Designing a nanobody against a DUF4183 protein

A glutamine in a helix, where several nanobody side chains converge, is the landmark of this site on the target, a DUF4183 domain-containing protein from Bacillales. Nothing here has been made or tested; all structures and binding effects are computed.

The target sequence, possibly one domain of the protein: MVCPDRTPISIRPVVKRYFFQVPEDIHLTGEELVLHPHQFADDTGETAVKFMDFGQEGYFNLYVNGVLQEGKLYQASADALKIAATGQSIIKGTPIILESVGFHVAREK

The starting nanobody: QVQLQESGGGLVQPGGSLRLSCAASGSISGFKSLGWYRQPPGKQREWVATITNGGDIYYADSVKGRFAISRDNAKNTVYLQMNDLKPEDTAVYYCNARDGITQSWGQGTQVTVSS

Computed backbone of the complex, before any changes:
Amino acid sequence: MVCPDRTPISIRPVVKRYFFQVPEDIHLTGEELVLHPHQFADDTGETAVKFMDFGQEGYFNLYVNGVLQEGKLYQASADALKIAATGQSIIKGTPIILESVGFHVAREK
Amino acid sequence: QVQLQESGGGLVQPGGSLRLSCAASGSISGFKSLGWYRQPPGKQREWVATITNGGDIYYADSVKGRFAISRDNAKNTVYLQMNDLKPEDTAVYYCNARDGITQSWGQGTQVTVSS
């Protein structure tokens, strides 16, 4: 006989953040902006190697100058962040922050 | 803030080689990473290569196997050896030094690959 498992579980967010300062004014009027992990610093201040990609079990948030961007304006994966060209401008020194959010499920003893 | 100056750019035939140098006005040993970027005509600046303070080296897919980044801390200089150059490698090449979010950039050096 197999009983349902009623062991308590906890769900903890796993959040990774990547930081980039725009080095020159960017005018997104034609092609998309493509940024790679090695252009970013992680939360420890080290150079990022890959963006943590939780796939369908997580999501990415993009902040430009502290403002959360609409999800259809960007795409991110382990190897690239792509920001759509919609006619916007990003001025030199603007922080771009990519946040990867996933979840860890643990069974409590 | 460190000043960075690139040199070694020029005109080269396809299949040729160039070595870029980036001289720093001060110590490079304390930066978290050093790197090279390039800006092709009419395009945004793109990442090429990074060498971290720990000695790890990373390349963009388009240059893997053809380009080699290195550094000489005693000379405060970063290098980019570029072999088997292609017309697509035509760009202004920039040196970069990073300490966390803070970056220093050189003025750039032109590389033109044309027959």

Numbering runs sequentially along each chain, not by an antibody scheme. Each design makes one swap in the nanobody and is compared with the parent sequence, the best so far.

Problem: Does Q103S, in CDR3, hurt binding?

Solution: No, predicted binding is essentially unchanged. Gln103 hydrogen-bonds to the backbone of target Gln21, while the shorter serine makes no lasting contact. That bond seems dispensable, although contacts also shift elsewhere. The parent stays.

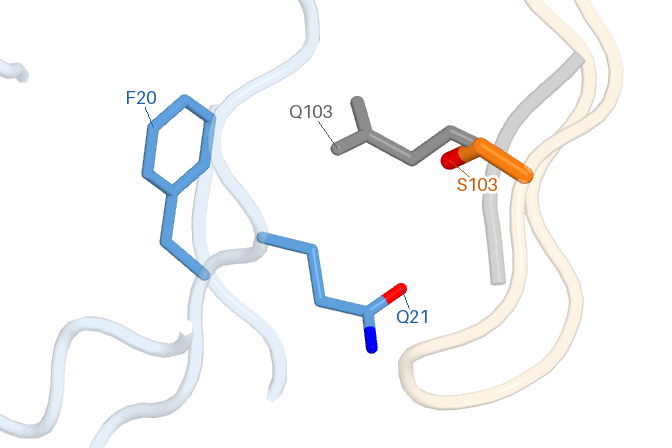
Q103S near target Phe20 and Gln21, with the old side chain gray, the new one orange and target residues blue. Each close-up shows one of several predicted models, with close polar atoms joined by dashes; the text follows the consensus of the predictions, so the two can differ.

Problem: What is the net effect of R98I, also in CDR3?

Solution: A large predicted loss. Arg98 lies against target Gln39 and Phe40 and hydrogen-bonds to the Gln39 backbone. Isoleucine lacks its reach and polar tip, a possible cause, but the complex cannot be modelled reliably. The swap is dropped.

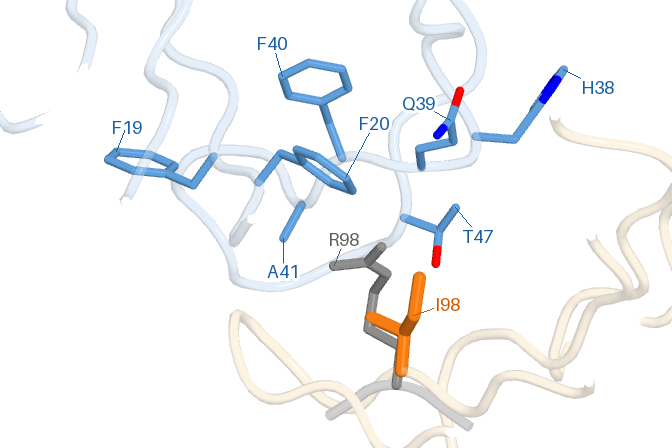
R98I near target Gln39 and Phe40.

Problem: How does I101V, in the same loop, look for binding?

Solution: Unremarkable, with predicted binding unchanged. Ile101 touches target Phe19 and Gln21, and the smaller valine keeps only Phe19, so the Gln21 contact appears to add little. Isoleucine remains.

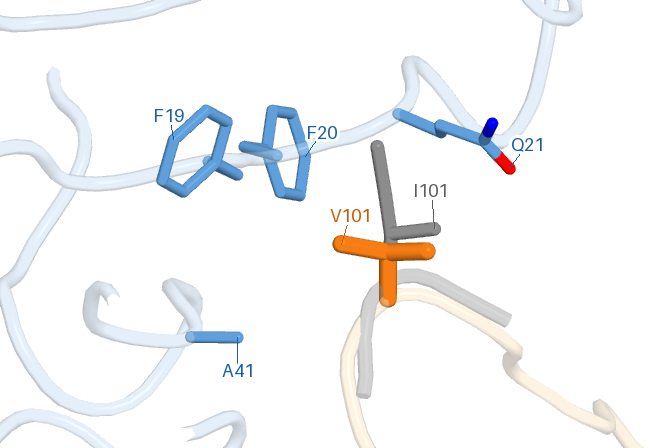
I101V beside target Phe19 and Gln21.

Problem: Please excuse the basic question, but what does G100I do to affinity?

Solution: It leaves predicted affinity alone. This CDR3 glycine only grazes target Ala41 and Gly45, and isoleucine does no more, so the extra bulk apparently finds nothing to fill. Glycine stays.

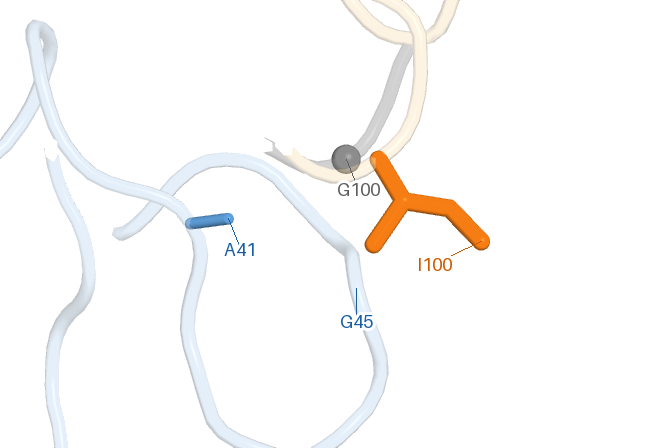
G100I near target Ala41 and Gly45.

Problem: True or false: R98K would outperform the parent sequence.

Solution: False, the two are predicted to tie. Lysine still rests on target Gln39 but gives up the backbone hydrogen bond and the Phe40 contact. A long, positive side chain may be enough in this parent, which is retained.

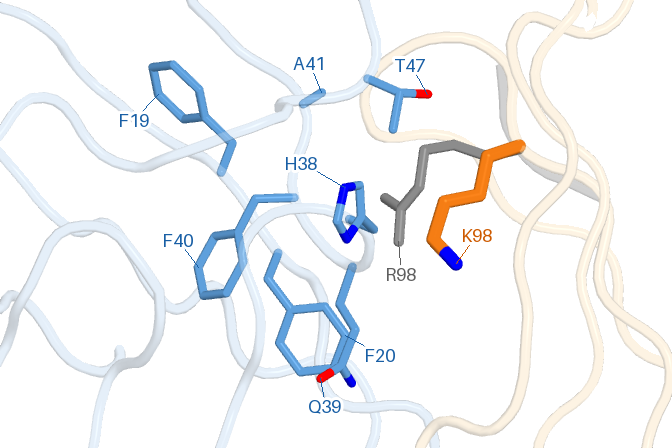
R98K near target Gln39 and Phe40.

Problem: Does R98W hurt binding?

Solution: Yes, predicted binding suffers badly. No trustworthy model of the complex emerges, so it is only an inference that a rigid, uncharged ring cannot replace arginine beside target Gln39. Arg98 stays.

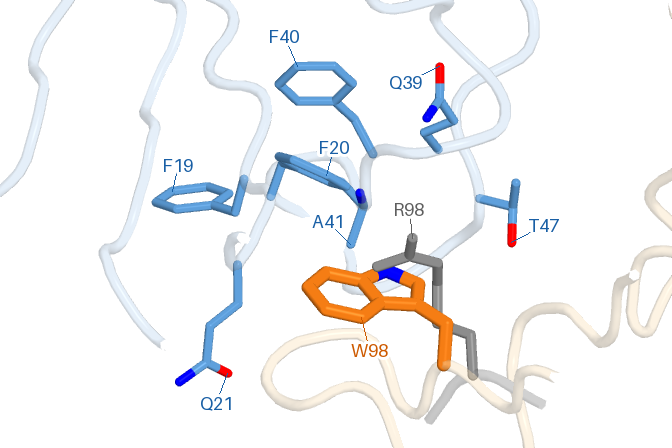
R98W near target Gln39, Phe40 and Ala41.

Problem: What is the net effect of G100P?

Solution: A large predicted loss, with no dependable placement of the nanobody. Gly100 hardly meets the target and isoleucine is tolerated there, so proline's constrained backbone may be distorting CDR3. The swap is discarded.

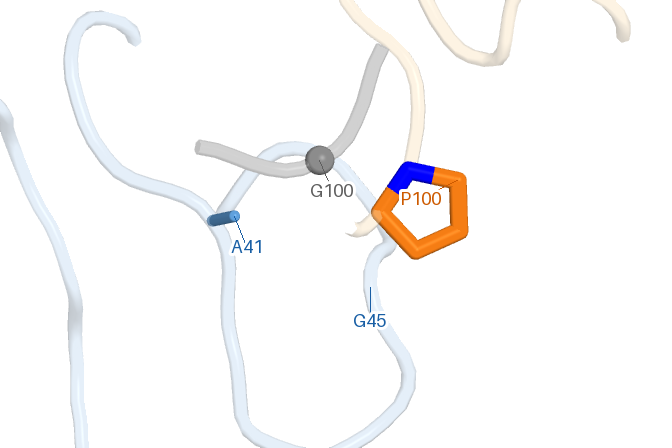
G100P near target Ala41 and Gly45.

Problem: How does K32R, in CDR1, look for binding?

Solution: Unremarkable, with no change predicted. Arginine keeps lysine's salt bridge to target Glu46, lies against Gly45 and Glu46, and hydrogen-bonds to the Thr44 backbone. Meanwhile, binder Ser33 stops resting on target Thr47. The additions bring no net benefit, and lysine remains.

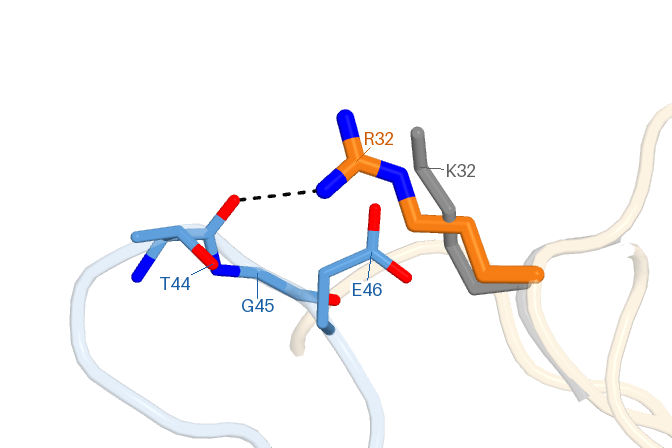
K32R beside target Thr44, Gly45 and Glu46.

Problem: What does Q103W do to affinity?

Solution: It raises predicted affinity. Tryptophan trades glutamine's backbone hydrogen bond for contact along target Phe19, Phe20 and Gln21, and covering this partly aromatic strand plausibly explains the gain. Elsewhere, binder Arg98 switches its hydrogen bonding from the target's Gln39 backbone to the Gly45 backbone and Thr47, and binder Thr52 replaces Ser33 against Thr47. This design becomes the parent sequence.

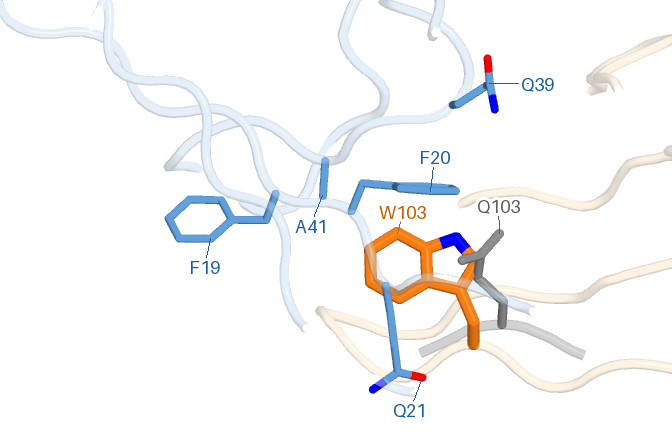
Q103W beside target Phe19, Phe20 and Gln21.

Problem: True or false: K32R would outperform the parent sequence that now carries Trp103.

Solution: False, it is predicted to underperform. Both residues touch target Glu46 and form the salt bridge, and arginine adds nothing this time. The contacts do not explain the decline, but a previously neutral swap evidently need not stay neutral. Lys32 is kept.

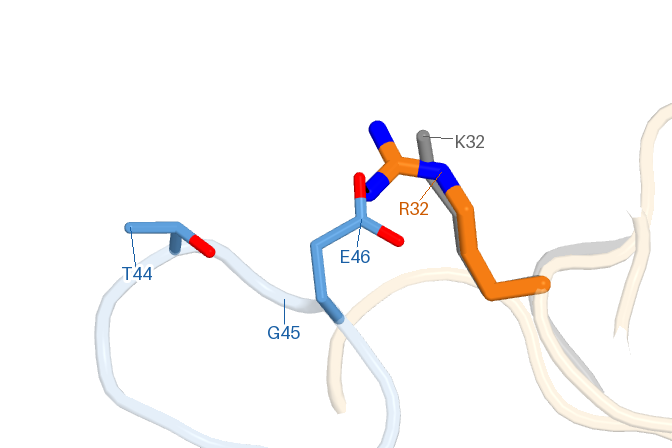
K32R beside target Glu46.

Problem: Does R98M hurt binding?

Solution: Yes, it hurts predicted binding. Methionine preserves the contact with target Ala41 but cannot supply arginine's hydrogen bonds to the Gly45 backbone and Thr47, the likely cost. Binder Trp103 also reaches Ala41, while binder Ile101 leaves target Phe19. The parent stands.

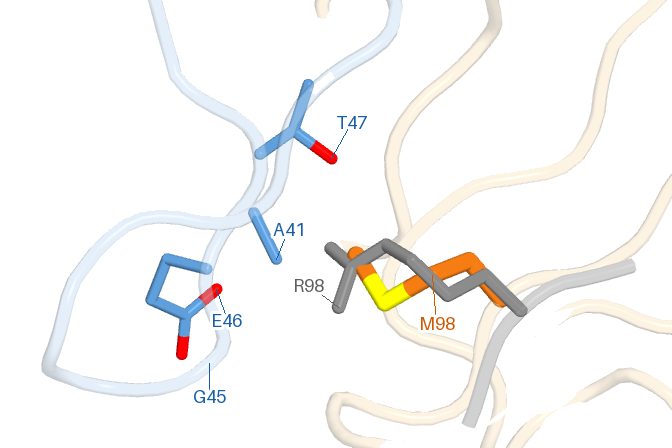
R98M near target Ala41, Gly45 and Thr47.

Problem: What is the net effect of T52V, in CDR2?

Solution: No net effect is predicted. The similarly shaped valine sits against target Thr47 as threonine does, suggesting that the hydroxyl is unimportant. Binder Ile101 again loses target Phe19, here without penalty. Threonine stays.

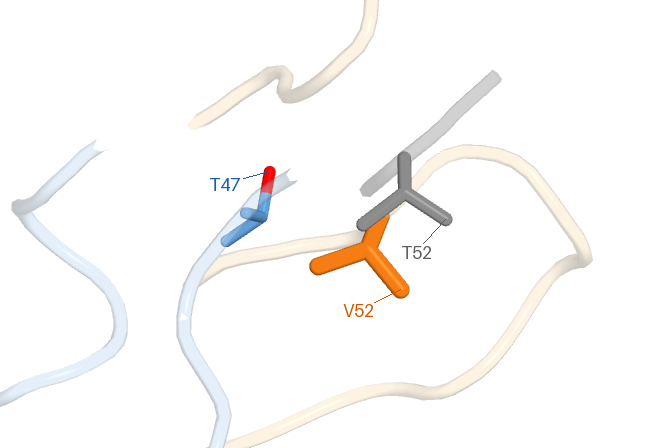
T52V beside target Thr47.

Problem: How does T102D, in CDR3, look for binding?

Solution: Poor; predicted binding deteriorates. Neither residue holds a contact with the target, and binder Ile101 loses target Phe19 just as in the neutral T52V, so contacts offer no clear explanation. A negative charge may be unwelcome at this acidic site. The swap is dropped.

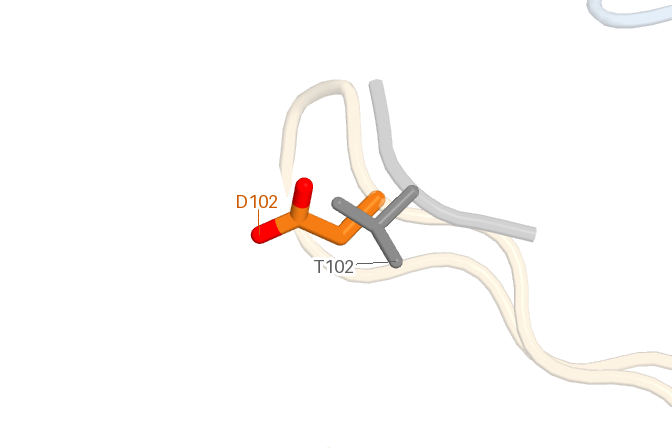
T102D, with no target residue near enough to be drawn.

Problem: Another basic question: what does Y58Q, in CDR2, do to affinity?

Solution: It reduces predicted affinity. Tyr58 spans target His38 and Val49, whereas glutamine meets only His38. Binder Ser33 and Thr50 pick up target Thr47 and His38, respectively, and binder Ile101 leaves target Phe19. The ring's broad surface is probably missed, and tyrosine is kept.

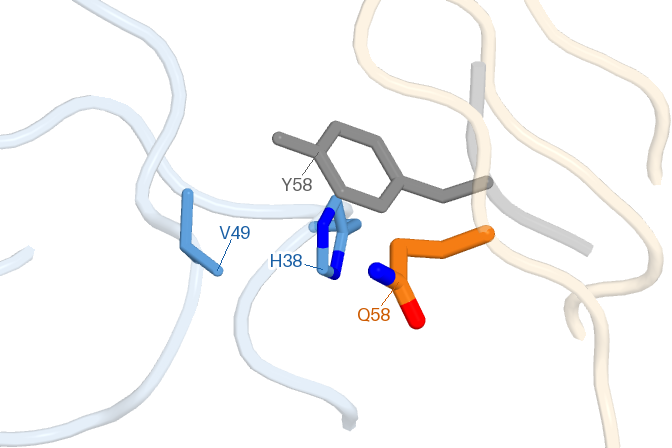
Y58Q near target His38 and Val49.

Problem: True or false: Y58K would outperform the parent sequence.

Solution: False, it is expected to underperform. Lysine likewise keeps target His38 and loses Val49, with the same shifts elsewhere. Since neutral and positive replacements both fall short, losing the ring seems to matter more than charge. The parent is unchanged.

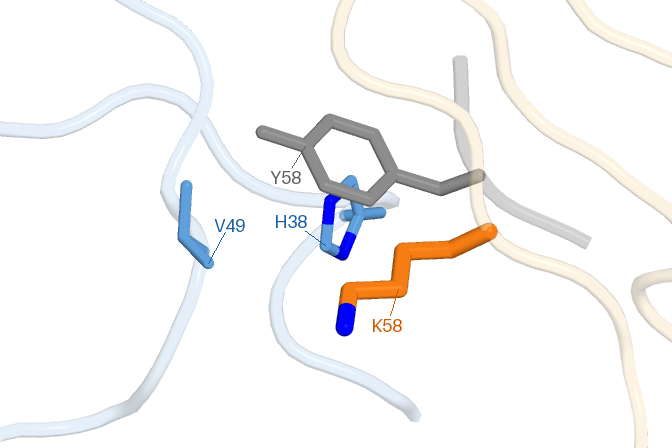
Y58K near target His38 and Val49.

Problem: Does I101Y hurt binding?

Solution: No, it greatly helps predicted binding. Ile101 touches only target Phe19 in this parent. Tyrosine keeps that contact, extends to Ala41 and Gly45, and hydrogen-bonds to the backbone of Asp42, Asp43 and Gly45. A ring tipped with a hydroxyl appears well suited to linking the aromatic strand with this polar loop. The design becomes the parent sequence.

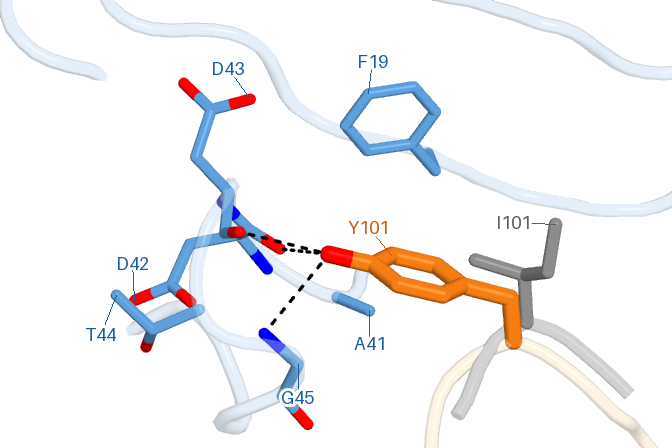
I101Y beside target Phe19 and the loop from Ala41 to Gly45.

Problem: What is the net effect of R98K with Trp103 and Tyr101 in place?

Solution: A large predicted loss, leaving the complex too uncertain to read. Lysine sufficed when position 98 faced target Gln39, but bonding to both Gly45 and Thr47 may require arginine's branched tip. Arginine remains.

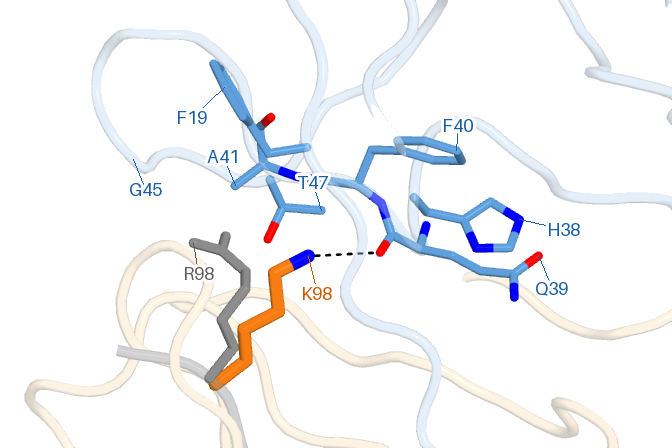
R98K near target Ala41, Gly45 and Thr47.

Problem: How does R98Y look for binding?

Solution: Very poor; predicted binding falls sharply. Tyrosine touches target Ala41, Gly45 and Glu46 and keeps the Gly45 backbone bond, but loses the bond to Thr47. Binder Tyr101 leaves target Phe19, and binder Tyr37 loses its hydrogen bond to target Gln39. Binder Ser33 replaces Thr52 at Thr47, and binder Thr50 meets target His38. The ring seems to unsettle the surrounding fit, and the swap is dropped.

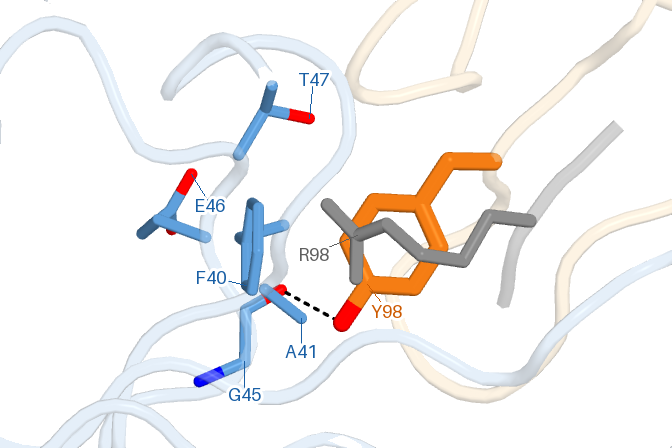
R98Y beside target Ala41, Gly45, Glu46 and Thr47.

The best design overall is I101Y/Q103W, predicted to bind far better than the starting nanobody, with moderate confidence in its modelled interface.

Its sequence: QVQLQESGGGLVQPGGSLRLSCAASGSISGFKSLGWYRQPPGKQREWVATITNGGDIYYADSVKGRFAISRDNAKNTVYLQMNDLKPEDTAVYYCNARDGYTWSWGQGTQVTVSS

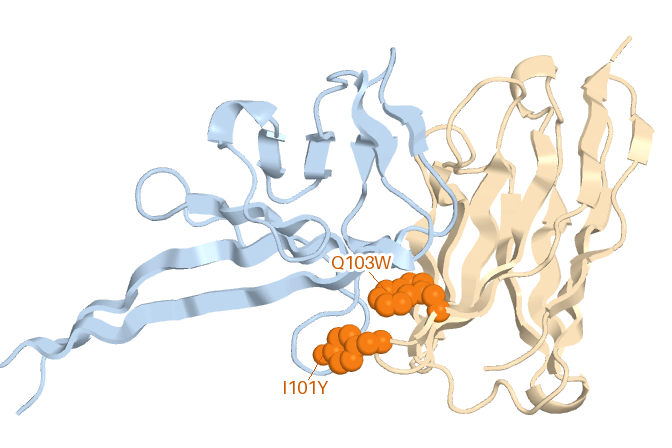
The final complex, with the target pale blue, the binder pale orange and the changed side chains as orange spheres.

For this target, the predictions favor aromatic residues in CDR3: tryptophan at 103 to cover the target's Phe19 to Gln21 strand, and tyrosine at 101 to join target Phe19 to the backbone of the Asp42 to Gly45 loop. They also favor arginine at 98 for target Gly45 and Thr47, lysine at 32 for target Glu46, and tyrosine at 58 against target His38. Either threonine or valine serves at 52.

The framework contributes too, though no swap probes it. Binder Tyr37 and Trp47 meet the target's His38 and Gln39 helix, binder Arg45 pairs with target Glu24, and binder Trp105 rests on target Pro23.

The predictions argue against replacing Arg98, putting proline at 100 or aspartate at 102, and exchanging Tyr58 for a flexible polar side chain. They also caution that even a conservative swap between lysine and arginine can become costly once the parent sequence changes.